# Reading an antibody interface, mutation by mutation

The starting design is an antibody Fv modelled against a largely helical site on a bacterial putative zinc-finger domain-containing protein.

Target: MTCREFIDFLEAYRSRELPAPQAVEFERHMGLCPSCVSYLRSYEETIRLGRKALCDPEGPVPQDAPEELIRAILAARKKAQ

Starting design: VH: QVQLQQSGAELVKPGASVKLSCKASGYNFEVYDIYWVKQRPGQGLEWIGEIRPLFDERNFNEKFKSKATLTVDKSSSTAYMQLSSLTSEDSAVYYCTRGSGLDYWGQGTLVTVSA VL: DIQMTQSPASLSVSVGETVTITCRASENLNNELAWYQQKQGKSPQLLVYAADYLQDGVPSRFSGSGSGTQYSLKINSLQSEDFGSYYCQHSFKFPLTFGGGTKLEIK

This is the structural model for those sequences.
């Protein structure tokens, strides 16, 4: 599995929609690719923050999350190429 | 290489609680889900539930939802299962195992509930 | 819950024979089925996942097959170390369930 394929399958893995051979390969890739794990953590934080923003649209926006998440996504994408 | 080392046998009284541990080594603990399985003599294998460290998510067999509590400590690469309100039906060997494939299993922890 | 029916429950065979163990599910598993070996006093060991993917380090005399609701584990040219109990298990949906097991004994 390449880093590009990892990103394409990330949401399916998270939601348990990957067939078992692909889920096993996805986990194996995470064990070999620290930047992909970092990307996945950033992805999960984006989901958490997005849910929070949708549930309380008038609440405070988390101060640092969008820019740091953007940097992590871009860094992981650059390594994948 | 990959190992799941479980805590030692427990002898406990009915009504008590016990906390079992499963220490992982030889891989990145955070990226693999941990599953817990019960085996009573002559009864086969039952899935208790799972914990996903990366997503802070837990899923349970409904039969065990009020019996088992699953936690992790990422800094020590250790998963925990607490069993509450123990009865003789809880006497079994308990296994931890990892990943979508359940490819590595701990050695098991015998829990004996005896008055 | 998906019911998993394993057959036979026990089997007495000689070294060198070929053995087939079957697992029938109460609904389609979409190949989300695994096979395990458990020797007495030991933890289960993964043999096959996703119906026909052989786990690394498992001898090639083991093979899985099947689809839908019917799956099989085949052991060619049985060796003395292959005796023990065998379980199928599905991961198609929660709760995960196991077959009742097949005890493989020396004849």
């Amino acid at each position: 599995m390449t880093c590009r394929e990892f990103i394409d399958f990330l949401e399916a893995y998270r939601s348990r929609e990957l067939p078992a051979p692909q889920a096993v390969e996805f986990e194996r890739h995470m064990g070999l690719c620290p930047s992909c794990v970092s990307y996945l953590r950033s992805y999960e934080e984006t989901i958490r923050l997005g849910r929070k923003a949708l549930c309380d649209p008038e609440g405070p926006v988390p101060q640092d999350a969008p820019e740091e998440l953007i940097r992590a996504i871009l860094a992981a994408r650059k390594k994948a190429q | 290489q990959v190992q799941l080392q479980q805590s030692g046998a427990e002898l406990v009284k009915p009504g008590a609680s016990v906390k079992l541990s499963c220490k992982a080594s030889g891989y990145n603990f955070e990226v693999y889900d941990i599953y817990w399985v019960k085996q009573r003599p002559g009864q086969g294998l039952e899935w208790i539930g799972e914990i996903r460290p990366l997503f802070d998510e837990r899923n349970f067999n409904e039969k065990f939802k009020s019996k088992a509590t699953l936690t992790v400590d990422k800094s020590s690469s250790t998963a925990y299962m607490q069993l509450s309100s123990l009865t003789s039906e809880d006497s079994a060997v308990y296994y931890c195992t990892r990943g979508s494939g359940l490819d590595y299993w701990g050695q098991g922890t015998l829990v004996t509930v005896s008055a | 819950d998906i019911q998993m029916t394993q057959s036979p429950a026990s089997l007495s065979v000689s070294v060198g024979e070929t053995v087939t163990i079957t697992c029938r599910a109460s609904e389609n598993l979409n190949n989300e089925l695994a096979w395990y070996q458990q020797k007495q006093g030991k933890s289960p060991q993964l043999l096959v996942y996703a119906a026909d993917y052989l786990q690394d380090g498992v001898p090639s005399r083991f093979s899985g097959s099947g689809s839908g609701t019917q799956y099989s584990l085949k052991i060619n040219s049985l060796q003395s170390e292959d005796f023990g109990s065998y379980y199928c298990q599905h991961s198609f949906k929660f709760p995960l369930t196991f077959g009742g097991g097949t005890k493989l004994e020396i004849k």

Residues are numbered sequentially along each chain, not by an antibody scheme. Heavy-chain CDR-H1 lies against target E27, M30, V37 and R41, while CDR-H2 covers target Y13, R14, R16, L40 and E44. The light chain meets target R16, A20, P21 and V24.

All structures and outcomes come from computation, not experiment. Each candidate is made from, and compared with, the best design so far, the incumbent.

## Candidate 1

Would swapping the incumbent for heavy-chain D33F improve predicted binding?

No, it is a large setback. In CDR-H1, D33 forms a salt bridge with target R16, despite lying near the like-charged target E27. With phenylalanine, no reliable pose emerges. Lost charge pairing and added bulk are both plausible causes.

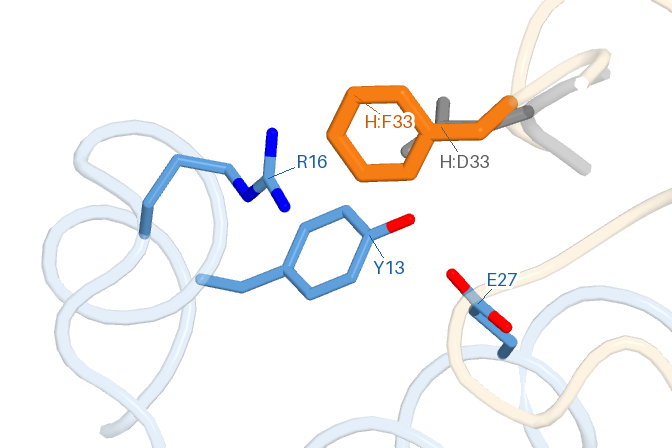
Heavy-chain D33F near target Y13, R16 and E27, with the old side chain gray, the new one orange and target residues blue. Throughout, dashed lines are the polar contacts of just the one model drawn; some don't hold up in repeat predictions, and the text doesn't count them.

## Candidate 2

How does light-chain Y53G look for predicted binding?

Unremarkable, with little change. The CDR-L2 tyrosine rests against target P21. Glycine gives up that contact, while heavy-chain S100 gains one with target A23. The ring appears dispensable.

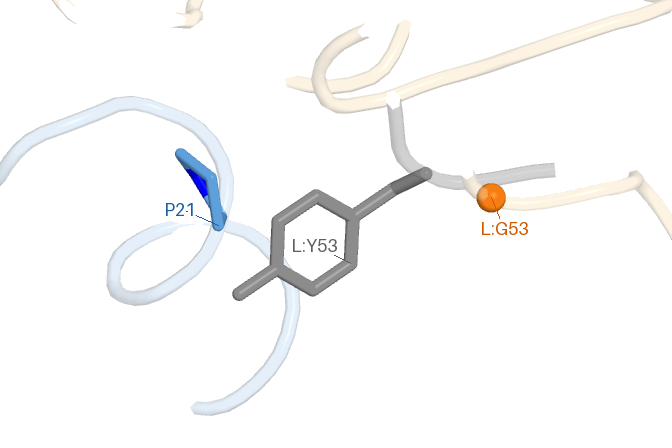
Light-chain Y53G beside target P21.

## Candidate 3

Would heavy-chain Y32W/D33N/F55G be expected to bind less well than the incumbent?

Yes, far less well. Y32 touches target E27, D33 pairs with target R16, and F55 in CDR-H2 lies across target Y13, R14, L40 and E44. The variant cannot be placed with confidence. Losing the charge or the broad aromatic contact could matter, but no mutation is isolated.

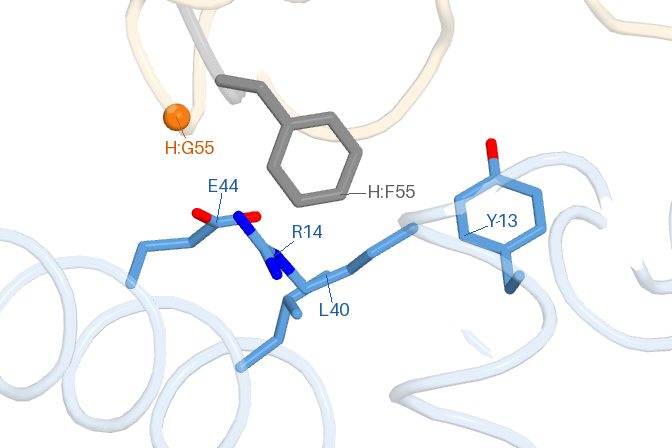
Heavy-chain F55G with target Y13, R14, L40 and E44.

## Candidate 4

What does heavy-chain E30I do to predicted affinity?

It raises it, and this becomes the incumbent. The CDR-H1 glutamate forms a salt bridge with target R41; isoleucine instead makes a hydrophobic contact with target V37. R41 now pairs with heavy-chain D56 and hydrogen-bonds to the backbone of heavy-chain P53 and L54.

These gains apparently outweigh the losses: heavy-chain F55 leaves target L40, and backbone hydrogen bonds disappear between heavy-chain S100 and target E27 and between light-chain E32 and target A20.

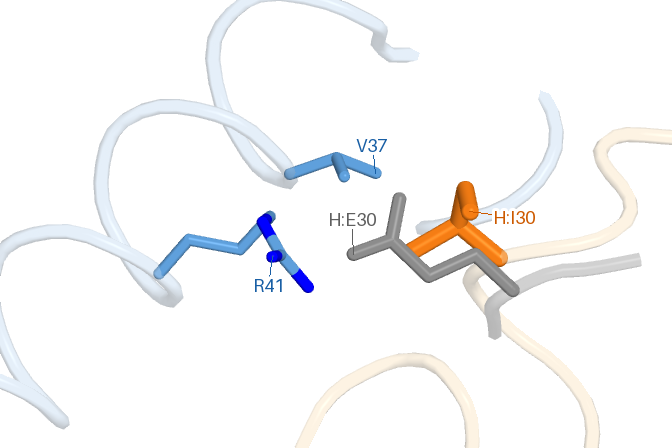
Heavy-chain E30I with target V37 and R41.

## Candidate 5

Would moving to heavy-chain V31G/F55L/D56E improve predicted binding?

No, it is a severe setback. V31 nestles against target E27 and M30, F55 contacts target Y13, R14, E44 and R48, and D56 pairs with target R41. No dependable pose remains. Shrinking the hydrophobic side chains may cost surface fit, though the longer acid could also contribute.

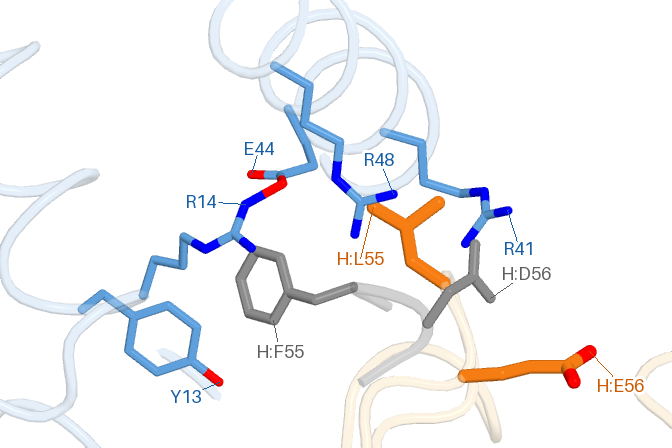
Heavy-chain F55L/D56E laid onto the incumbent's pose, with target Y13, R14, R41, E44 and R48.

## Candidate 6

How does heavy-chain L54D look for modelled binding?

Very poor. This CDR-H2 leucine sits against target L40, its backbone bonded to target R41. Aspartate leaves the placement unresolved, probably because a charge suits this hydrophobic spot badly, even with an arginine nearby.

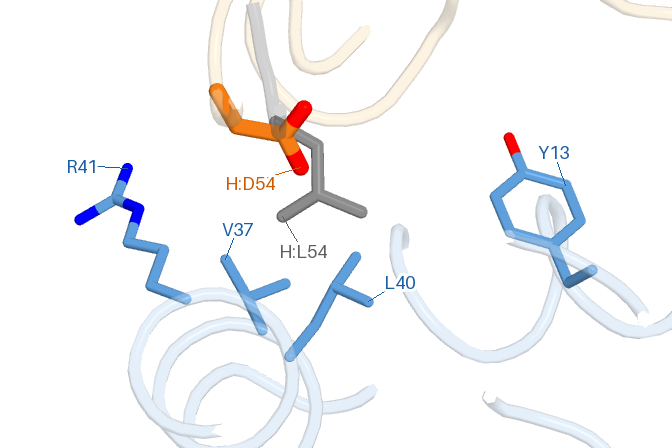
Heavy-chain L54D with target Y13, V37, L40 and R41.

## Candidate 7

Would heavy-chain D56L with light-chain Y53W/F94Y be predicted to bind less well?

No, about as well. L56 gives up the salt bridge and only grazes target R41. W53 keeps target P21 and trades a hydrogen bond to the target A80 backbone for contact with K79 and A80. In CDR-L3, Y94 hydrogen-bonds to target R16, where phenylalanine simply rested. Gains may offset losses, and the incumbent stays.

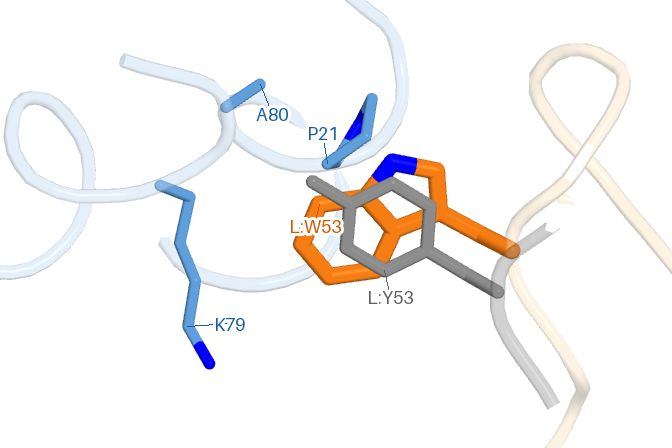
Light-chain Y53W with target P21, K79 and A80.

## Candidate 8

What does light-chain K93R do to computed affinity?

It leaves it essentially unchanged. Neither basic side chain at this CDR-L3 position holds a lasting target contact. Light-chain Y53 loses its hydrogen bond to target A80, at no evident cost.

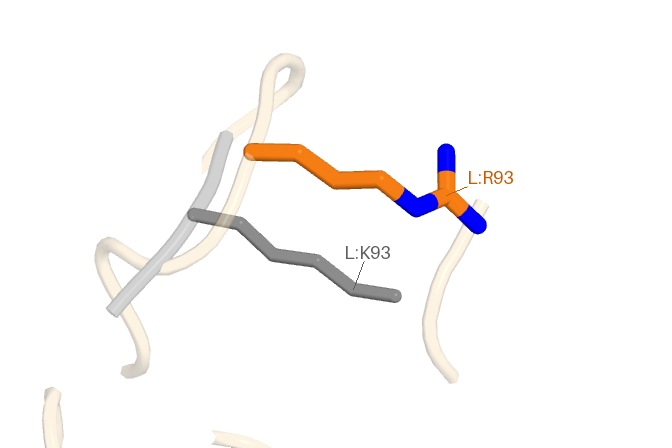
Light-chain K93R, with no target residue close enough to draw.

## Candidate 9

Would adopting light-chain F94I improve predicted binding?

No, it is a lateral change. Isoleucine loses the ring's contact with target R16. Elsewhere, light-chain E32 regains its bond to target A20, while light-chain Y53 loses its bond to target A80. The aromatic contact seems optional.

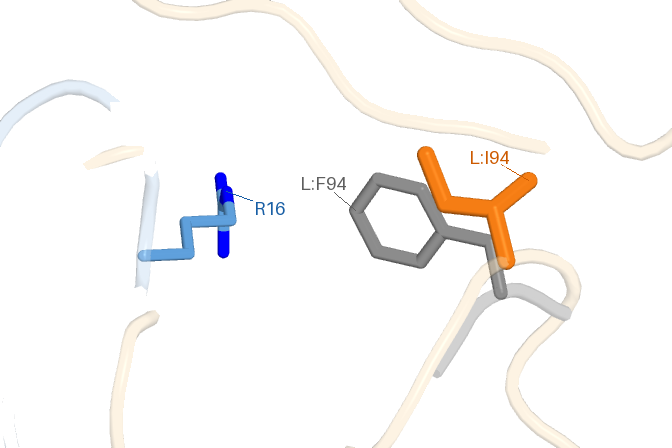
Light-chain F94I beside target R16.

## Candidate 10

How does heavy-chain E57D look for expected binding?

Much the same. In CDR-H2, E57 forms a salt bridge with target R14 but sits near the acidic target E44. The shorter aspartate engages neither, so lost attraction and relieved repulsion may cancel.

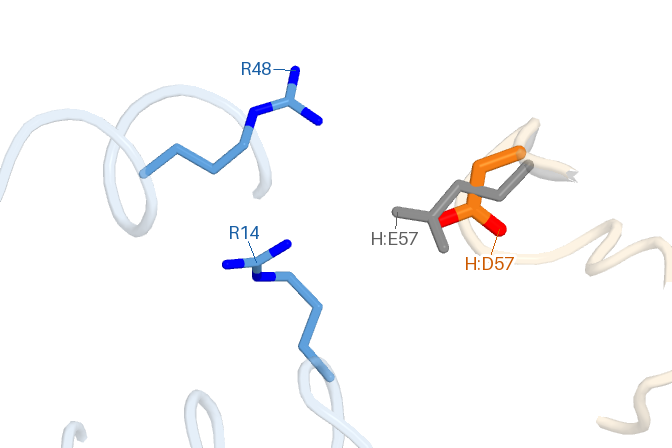
Heavy-chain E57D with target R14 and R48.

## Candidate 11

Would heavy-chain G101P with light-chain S91R/K93R be expected to bind less well?

No, it would bind better, and it becomes the incumbent. None of the replaced residues makes a steady target contact. Now P101 in CDR-H3 meets target V24 and R91 in CDR-L3 lies against target A20, while R93 stays unengaged. Light-chain Y49 gains target P21 and V24, and light-chain E32 bonds to the A20 backbone, although heavy-chain S100 loses its hydrogen bond to target E27.

Fuller coverage of this nonpolar patch is the likely benefit. K93R alone was neutral, but the other mutations cannot be credited separately.

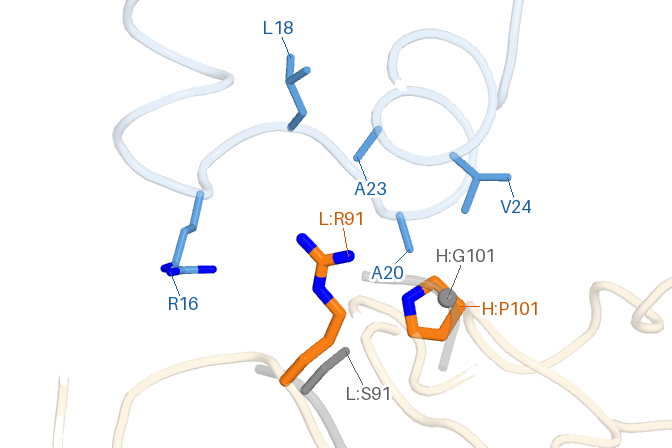
Light-chain S91R and heavy-chain G101P with target R16, L18, A20, A23 and V24.

## Candidate 12

What does heavy-chain V31F do to predicted affinity?

It lowers it sharply. Valine in CDR-H1 fits against target E27 and M30; phenylalanine keeps M30 but exchanges E27 for V37. Heavy-chain P53 and L54 lose their backbone hydrogen bonds to target R41, suggesting that the larger ring disturbs the neighboring loop's fit.

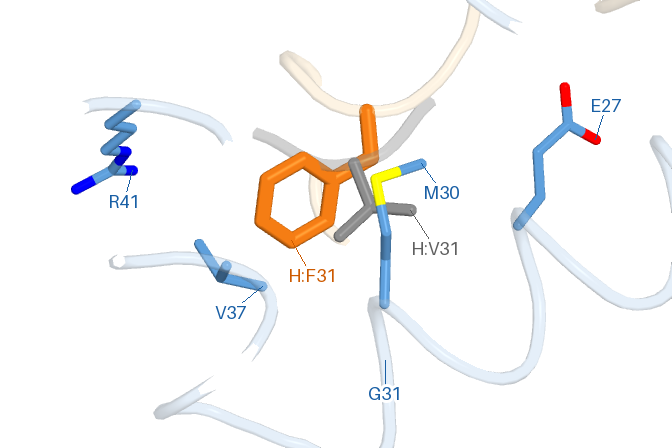
Heavy-chain V31F with target E27, M30, G31, V37 and R41.

## Candidate 13

Would switching to heavy-chain I30T/L102M with light-chain F94L improve modelled binding?

No, it is a sideways move. Threonine, branched like isoleucine, preserves contact with target V37. Position 102 in CDR-H3 has no steady target contact either way, and L94 only brushes target R16, which phenylalanine lay against. The incumbent stays.

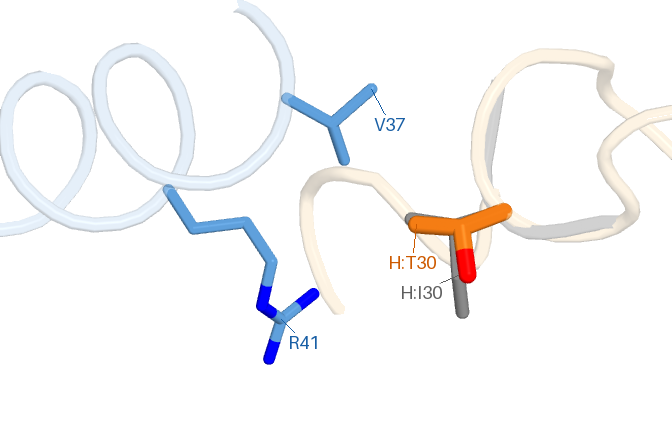
Heavy-chain I30T with target V37 and R41.

## Candidate 14

How does light-chain Y53N look for predicted binding?

Unremarkable, with binding about level. Asparagine scarcely reaches target P21, where tyrosine rested. As with glycine earlier, the ring's absence seems to cost little.

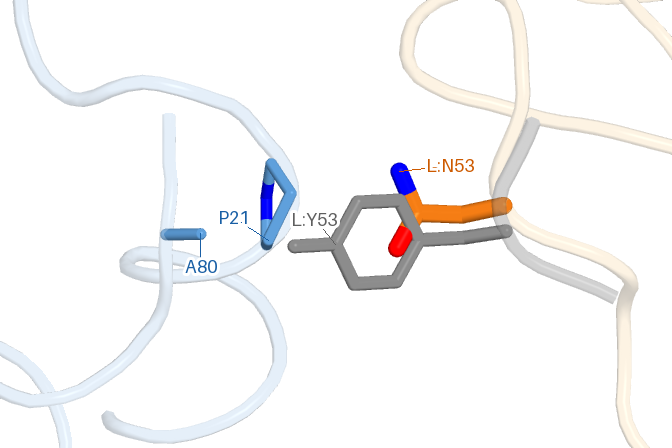
Light-chain Y53N with target P21 and A80.

## Candidate 15

Would light-chain E32I be predicted to bind less well?

Yes, less well. Isoleucine cannot make the CDR-L1 glutamate's hydrogen bond to the target A20 backbone. Light-chain R91 shifts from A20 toward the like-charged target R16, while light-chain Y49 and F94 lose target P21 and R16, respectively. The glutamate may help organize this region.

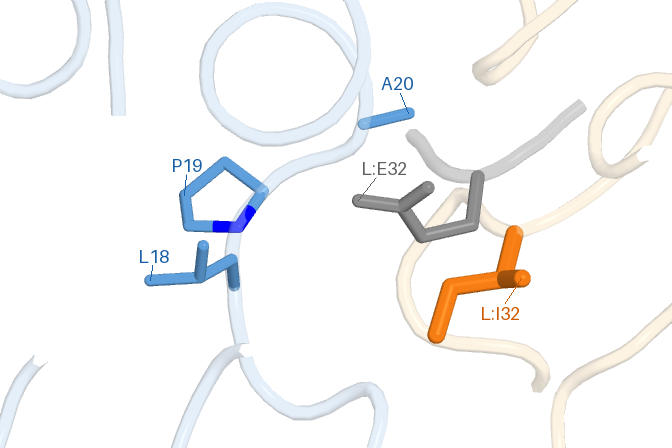
Light-chain E32I with target L18, P19 and A20.

## What the target wants

Candidate 11 is the best design, carrying heavy-chain E30I/G101P and light-chain S91R/K93R. Its predicted binding is far better than the start's, with moderate confidence in the interface.

Final design: VH: QVQLQQSGAELVKPGASVKLSCKASGYNFIVYDIYWVKQRPGQGLEWIGEIRPLFDERNFNEKFKSKATLTVDKSSSTAYMQLSSLTSEDSAVYYCTRGSPLDYWGQGTLVTVSA VL: DIQMTQSPASLSVSVGETVTITCRASENLNNELAWYQQKQGKSPQLLVYAADYLQDGVPSRFSGSGSGTQYSLKINSLQSEDFGSYYCQHRFRFPLTFGGGTKLEIK

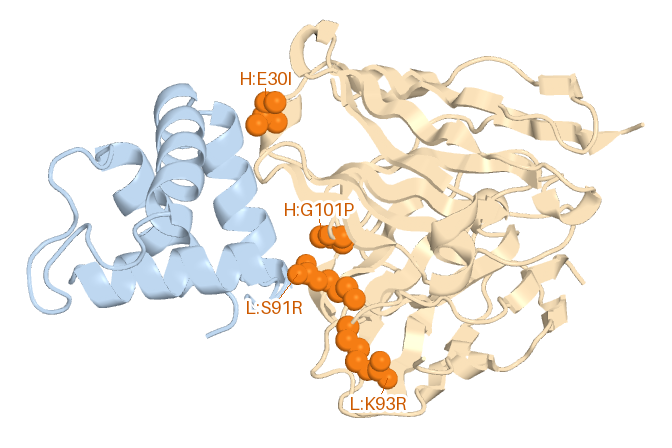
The final complex, with the target pale blue, the binder pale orange and side chains that differ from the start as orange spheres.

On the heavy chain, the predictions favor acidic D33 facing target R16, alongside E50, and hydrophobic L54 against target L40. They favor an uncharged, branched residue at 30 against target V37, leaving target R41 to the CDR-H2 backbone, and compact V31 beside target M30. F55 looks worth keeping over target Y13, R14 and E44, though it was never changed alone.

Around target A20, P21 and V24, they favor heavy-chain P101 together with light-chain R91, supported by a hydrogen-bonding light-chain E32. Light-chain 53, 93 and 94 and heavy-chain 57 tolerate the substitutions tried. The changes to avoid are phenylalanine at heavy-chain 31 or 33, an acid at heavy-chain 54, and a nonpolar replacement for light-chain E32.